# Nanobody mutants against a transposase zinc-ribbon protein

The nanobody covers a largely helical surface, with adjoining strands and loops, on a transposase zinc-ribbon domain-containing protein from Desulfovibrionaceae. Nonpolar side chains lie among charged ones across this surface. All structures and outcomes here are model predictions, plausible but not checked by measurement.

Target sequence: MWGSSSWKRSAQTTIPCKECKKPLTVKRSCQHVYMECSHCGKKSDIAAYLREMDDALEAFMEGVYCDRV

Starting nanobody: QVQLQESGGGLVQPGGSLRLSCAASGFTLSDYIMSWVRQAPGEGREWVSDIMGKGSLRFYADSVKGRFTIARDNVKNTLYLLMDSLKSDDTAVYYCARIDYHSLPGATDEYAHWGQGTQVTVSS

Structure prediction before any mutation:
Amino acid sequence: MWGSSSWKRSAQTTIPCKECKKPLTVKRSCQHVYMECSHCGKKSDIAAYLREMDDALEAFMEGVYCDRV
Amino acid sequence: QVQLQESGGGLVQPGGSLRLSCAASGFTLSDYIMSWVRQAPGEGREWVSDIMGKGSLRFYADSVKGRFTIARDNVKNTLYLLMDSLKSDDTAVYYCARIDYHSLPGATDEYAHWGQGTQVTVSS
């Protein structure tokens, strides 16, 4: 991924939604990095899931930090 | 009540090394994104490094990558910044900070809790 300006804006994680248990998607907007449950529609800051970080979330955060200005 | 106290700064020659410490109380370090931020005289805050997650995922600003290491000791509840190959450009007050909400990396205006800072001076 280094050397490219295109980086993922979302990634599927294995982290279960606290309400419905379906896996959450991590997303990046212009202003925020957040977790979203596509079933429930709820959005949460990644700070709520630091204990549950999986490989997908960690890889996503590497892209976020690589792509920051 | 959340408190952060930095220490370990000082005067060092170029090429030298320092270890900064940040003693935390009132919360558990590994539950949060923890950050080092520095501010040189007359300049804005510059993000240096973050650590997060159980696996200690670490990120560094390009200006310090390969020279600085962020670390934490969960038993002592203490955050560290190990600084090697110091340059005059590294002269600054260094702060540790706790990030409660992750807006974007390096958005230092959004950081919730700060220490009082420790001065690092690199002079020849």

Numbering runs sequentially along each chain, without an antibody scheme. At the start, CDR1 meets target Leu50 and Arg51, CDR2 lies against the helical stretch from target Glu58 to Tyr65, and CDR3 reaches target Gln31, Asp45, Ile46 and the area around Tyr65. Each mutant is made from, and compared with, the best design so far, called the working design.

## 1. Phenylalanine 59 to leucine, tyrosine 101 to phenylalanine

Predicted affinity falls. Binder Phe59 in CDR2 rests against target Met61, Glu62 and Tyr65, while binder Tyr101 in CDR3 only grazes target Asp45. The mutant cannot be placed reliably, so its contacts are unknown and neither mutation can be singled out.

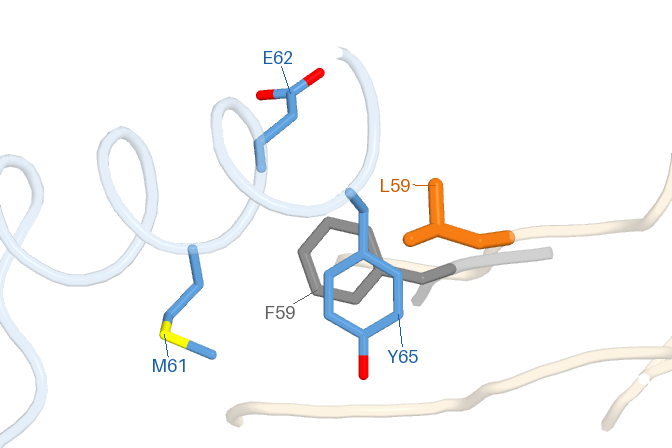
Phenylalanine 59 to leucine, with the old side chain gray, the new one orange, and target Met61, Glu62 and Tyr65 blue. The close-ups each come from a single predicted structure, whose polar contacts are dashed; some don't hold up in repeat predictions, and the text doesn't count them.

## 2. Phenylalanine 59 to asparagine

This mutation is computed to be unfavorable, and no dependable pose emerges. A small polar amide probably replaces the ring poorly against target Met61 and Tyr65.

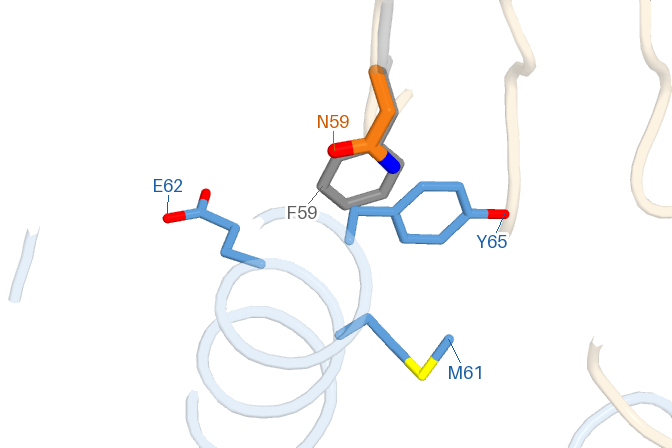
Phenylalanine 59 to asparagine, overlaid on the earlier pose beside target Met61, Glu62 and Tyr65.

## 3. Aspartate 31 to asparagine, aspartate 100 to serine

The pair lowers predicted affinity. Binder Asp31 in CDR1 forms a salt bridge with target Arg51, and binder Asp100 in CDR3 brushes target Asp45 and Ala47. Both mutations remove a negative charge, but with the mutant's placement uncertain, the cause stays open.

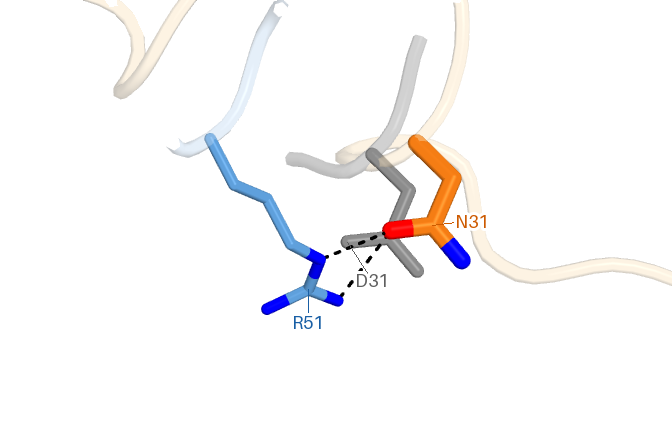
Aspartate 31 to asparagine, beside target Arg51.

## 4. Glycine 55 to arginine, glutamate 110 to arginine

Predicted affinity rises, and this mutant becomes the working design. Neither original residue holds a steady contact. Binder Arg55 in CDR2 now forms salt bridges with target Asp55 and Glu58, while binder Arg110 in CDR3 hydrogen-bonds to target Tyr65. Positive charge plausibly suits this acidic region, though the contributions cannot be separated.

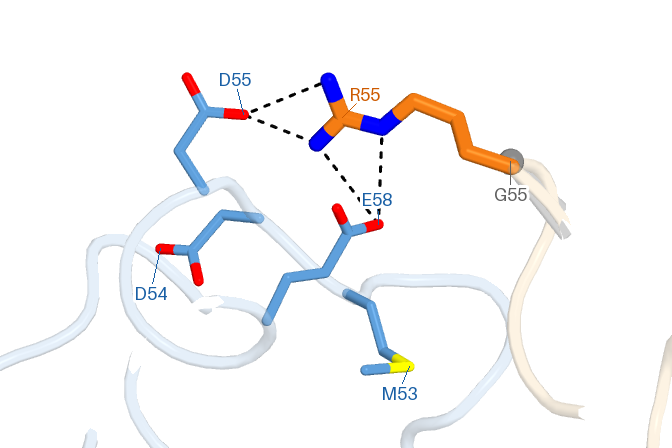
Glycine 55 to arginine, near target Asp54, Asp55 and Glu58.

## 5. Lysine 54 to proline

The mutation is computed to be favorable and is carried forward. Both residues at this CDR2 position lie against target Arg51, so the contacts do not explain the gain.

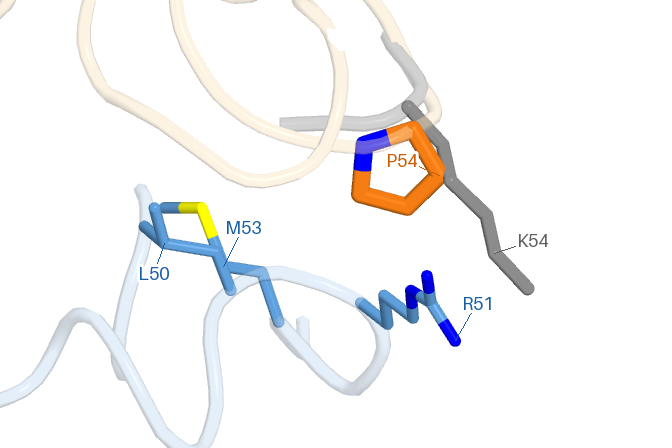
Lysine 54 to proline, with target Leu50, Arg51 and Met53.

## 6. Serine 103 to threonine, arginine 110 to glycine

Together these CDR3 mutations reduce predicted affinity. Threonine keeps serine's faint contact with target Gln31 and also brushes His32. Glycine loses the hydrogen bond to target Tyr65 and may loosen the loop. New contacts from binder Tyr101 and His102 to target Asp45 do not compensate.

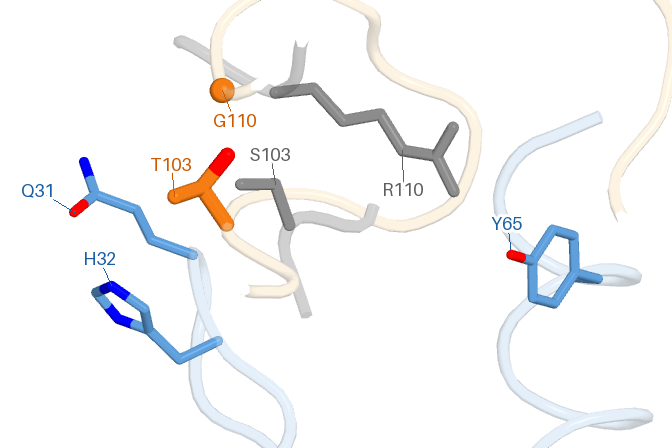
Serine 103 to threonine and arginine 110 to glycine, with target Gln31, His32 and Tyr65.

## 7. Phenylalanine 59 to tyrosine

Predicted affinity falls sharply. The ring still meets target Glu62 and Tyr65 but leaves Met61, and binder Leu57 replaces Met52 against target Met53. The added hydroxyl may be hard to accommodate, shifting the ring off its nonpolar seat.

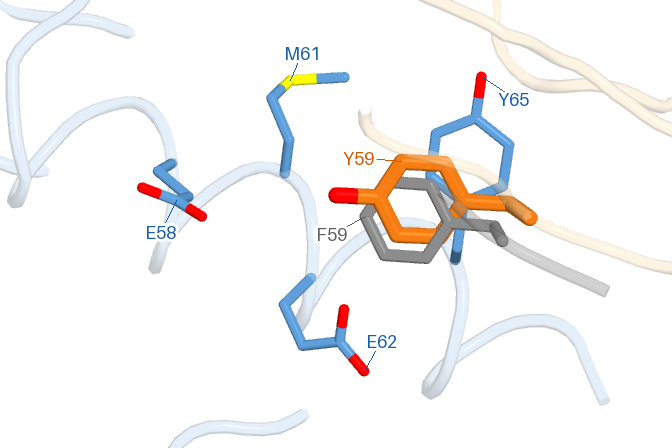
Phenylalanine 59 to tyrosine, among target Glu58, Met61, Glu62 and Tyr65.

## 8. Methionine 52 to leucine, arginine 55 to lysine

This CDR2 pair is computed to be unfavorable. Methionine spans target Met53, Met61 and Tyr65, whereas leucine only skims Tyr65. Lysine keeps the salt bridge to target Glu58 but not to Asp55. Either loss could matter. Elsewhere, binder His102 trades packing against target His32 for a backbone hydrogen bond with Val33.

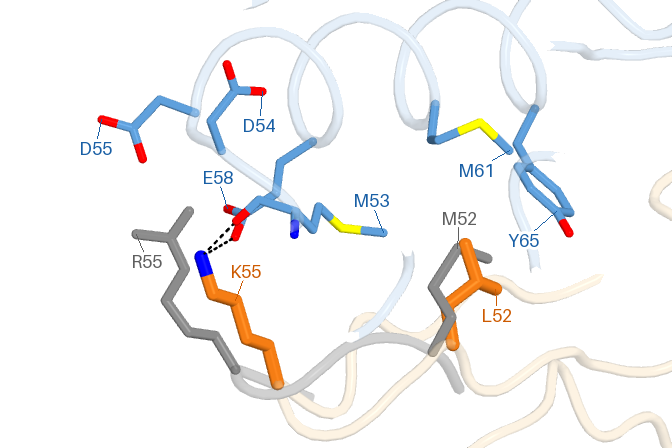
Methionine 52 to leucine and arginine 55 to lysine, with target Met53, Asp55, Glu58, Met61 and Tyr65.

## 9. Phenylalanine 59 to glycine

With glycine here, predicted affinity drops. Only a trace of contact with target Tyr65 remains of the ring's packing, and binder Pro105 and Arg110 also lose hold of that tyrosine. Although binder Met52 and Arg55 gain contacts nearby, the ring appears to support the surrounding interface.

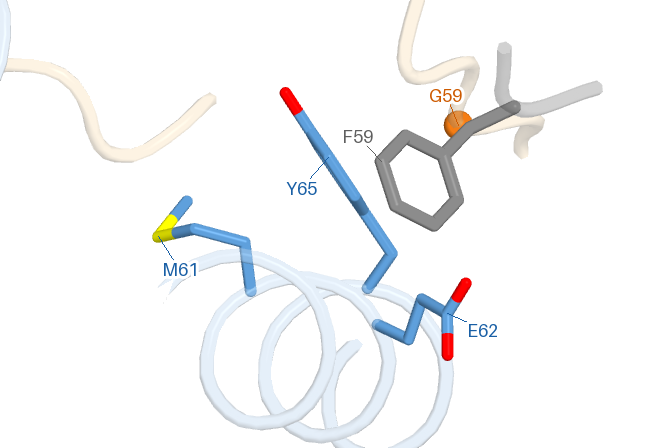
Phenylalanine 59 to glycine, facing target Met61, Glu62 and Tyr65.

## 10. Isoleucine 33 to tyrosine, proline 105 to tyrosine

The computed effect is strongly unfavorable. Binder Ile33 in CDR1 sits against target Leu50, and binder Pro105 in CDR3 against target Tyr65 and Val69. The mutant has no trustworthy pose, so crowding by either larger ring is only a possibility.

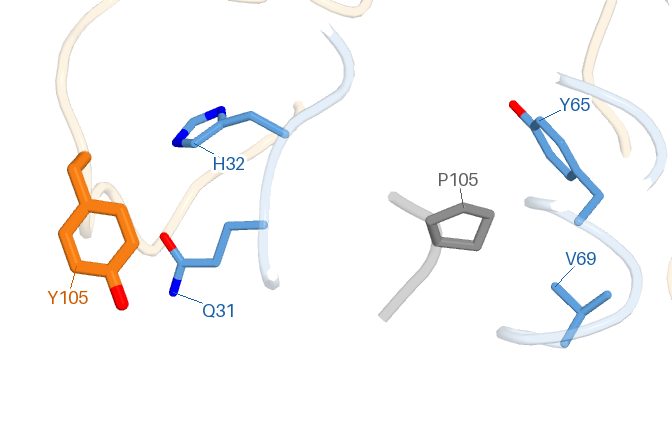
Proline 105 to tyrosine, overlaid on the earlier pose near target Tyr65 and Val69.

## 11. Histidine 102 to tyrosine

Predicted affinity is essentially unchanged, and the working design stays. Histidine in CDR3 leans on target His32. Tyrosine reaches target Val33, Ile46, Met61, Val64 and Tyr65, with a hydrogen bond to Tyr65 and backbone hydrogen bonds to His32 and Asp45. Its loop neighbors also gain contacts. The cost of burying a hydroxyl may offset the extra packing.

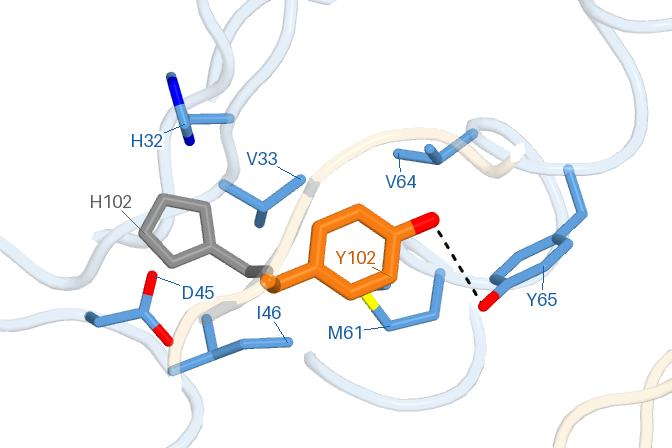
Histidine 102 to tyrosine, among target Val33, Ile46, Met61, Val64 and Tyr65.

## 12. Serine 103 to threonine

Alone, this mutation is computed to be neutral and is not kept. Serine grazes target Gln31, and threonine adds only a light touch on His32. This points to the removal of binder Arg110 as the likely liability in mutant 6.

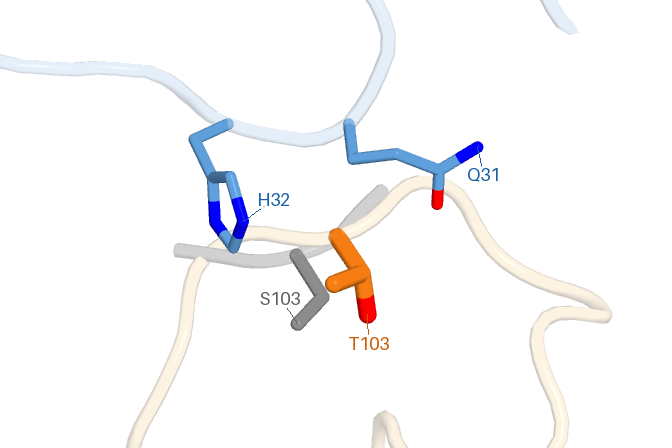
Serine 103 to threonine, beside target Gln31 and His32.

## 13. Histidine 102 to phenylalanine, leucine 104 to asparagine

Predicted affinity rises, and both mutations enter the working design. Binder Phe102 leaves target His32 for Val33, Ile46, Met61, Val64 and Tyr65, and makes a backbone hydrogen bond to Asp45, which binder Tyr101 now also meets. Leucine lies against target Arg28, Gln31, Val64 and Arg68, whereas asparagine merely skims Cys30, Val64 and Arg68. A ring without a hydroxyl may suit the nonpolar patch, but neither mutation is tested alone.

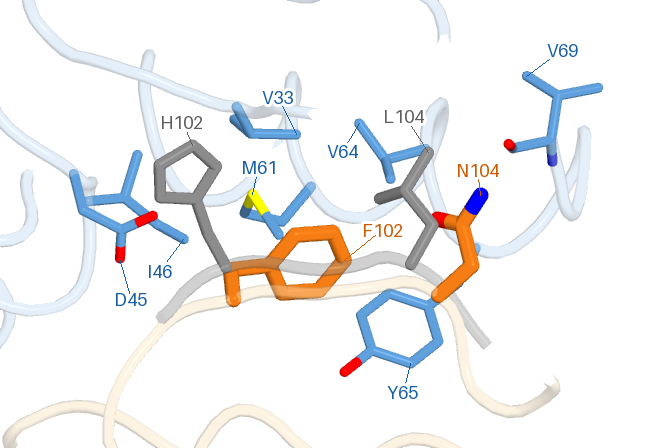
Histidine 102 to phenylalanine and leucine 104 to asparagine, with target Val33, Ile46, Met61, Val64 and Tyr65.

## 14. Isoleucine 33 to arginine, leucine 57 to phenylalanine

A large fall in predicted affinity follows. Binder Ile33 contacts target Leu50, and binder Leu57 in CDR2 contacts target Glu58. A charge beside the target's leucine or extra bulk at either site could be disruptive, but the model settles on no reliable arrangement.

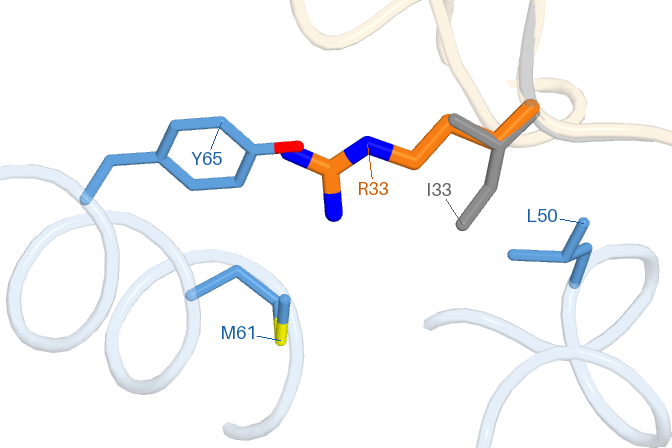
Isoleucine 33 to arginine, overlaid on the earlier pose near target Leu50, Met61 and Tyr65.

## 15. Methionine 52 to isoleucine

Predicted affinity holds about level, so methionine stays. Isoleucine keeps target Tyr65 but exchanges Met53 and Met61 for Leu50, which binder Ile33 releases. Binder Pro54 gains target Leu50 and binder Arg55 gains target Met53, so the neighbors may make up the difference.

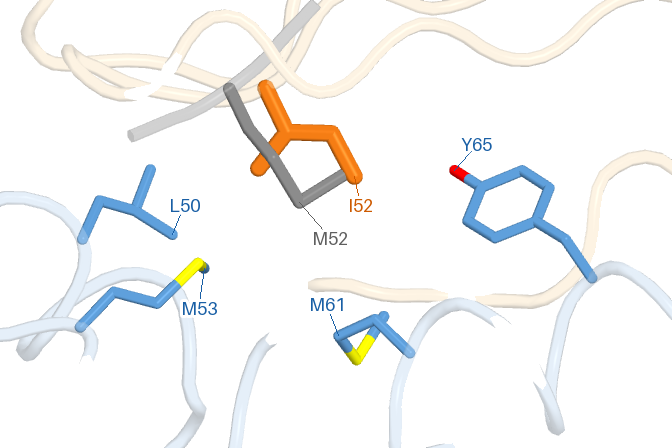
Methionine 52 to isoleucine, among target Leu50, Met53, Met61 and Tyr65.

## 16. Aspartate 31 to asparagine, proline 54 to lysine

The pair is computed to make little difference and is not adopted. Aspartate's salt bridge and proline's packing with target Arg51 give way to glancing contacts with Leu50 and Arg51. Given proline's benefit in mutant 5, the contacts leave this result unexplained.

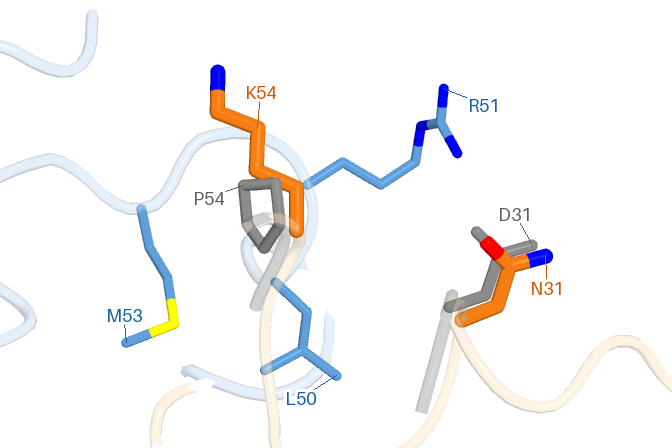
Aspartate 31 to asparagine and proline 54 to lysine, near target Leu50, Arg51 and Met53.

## 17. Tyrosine 32 to leucine, isoleucine 33 to phenylalanine

These CDR1 mutations are computed to be highly unfavorable. Binder position 32 hardly meets target Leu50 in either form. At position 33, packing against that leucine gives way to marginal contact with target Leu50 and Tyr65. The ring may fit poorly, despite new contacts from binder Asp31, Met52 and Arg55, but its effect is not isolated.

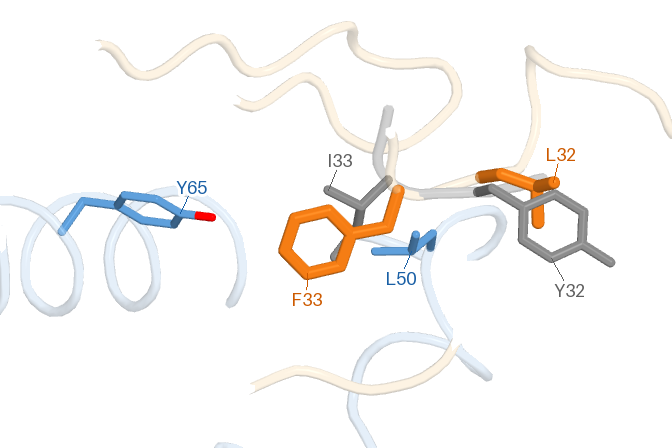
Tyrosine 32 to leucine and isoleucine 33 to phenylalanine, with target Leu50 and Tyr65.

## 18. Phenylalanine 59 to tryptophan, tyrosine 101 to arginine

Predicted affinity scarcely moves, and neither mutation is kept. Tryptophan preserves packing against target Met61, Glu62 and Tyr65 and adds a hydrogen bond to Glu62. Arginine retains target Asp45 and adds His32. Binder Met52 and Pro54 gain packing, while binder Arg110 loses its hydrogen bond to target Tyr65, so gains and losses may cancel.

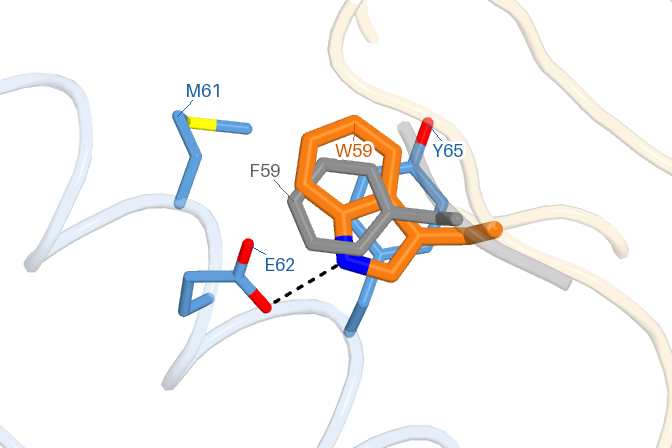
Phenylalanine 59 to tryptophan, against target Met61, Glu62 and Tyr65.

## The final design and what the target favors

Mutant 13 is the best overall, with predicted affinity far above the start and a moderately confident modelled interface. It carries Pro54, Arg55, Phe102, Asn104 and Arg110.

Final nanobody: QVQLQESGGGLVQPGGSLRLSCAASGFTLSDYIMSWVRQAPGEGREWVSDIMGPRSLRFYADSVKGRFTIARDNVKNTLYLLMDSLKSDDTAVYYCARIDYFSNPGATDRYAHWGQGTQVTVSS

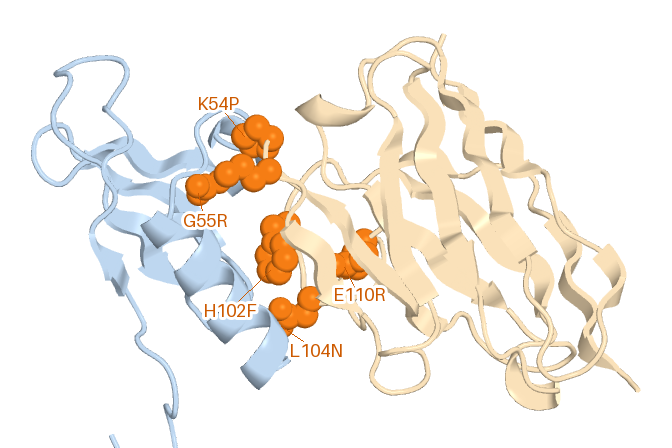
The final complex, with the target pale blue, the binder pale orange and side chains that differ from the start as orange spheres.

The predictions favor nonpolar cover over target Met61 and Tyr65. At binder position 59, they prefer an aromatic ring that reaches target Met61: phenylalanine, or tryptophan in the pairing tried. Methionine or isoleucine serves at position 52. Binder Phe102, introduced with Asn104, extends the cover to target Val33, Ile46 and Val64, while binder Trp47, Asp50 and Pro105 also meet target Tyr65.

Around this core, the predictions favor proline at binder position 54 and arginines together at 55 and 110, the former facing target Asp55 and Glu58. They disfavor tyrosine, asparagine and glycine at binder position 59. They also favor keeping binder Ile33 beside target Leu50, since every mutant with a larger residue there fares far worse, although each carries a second mutation. Added contacts alone do not ensure higher predicted affinity.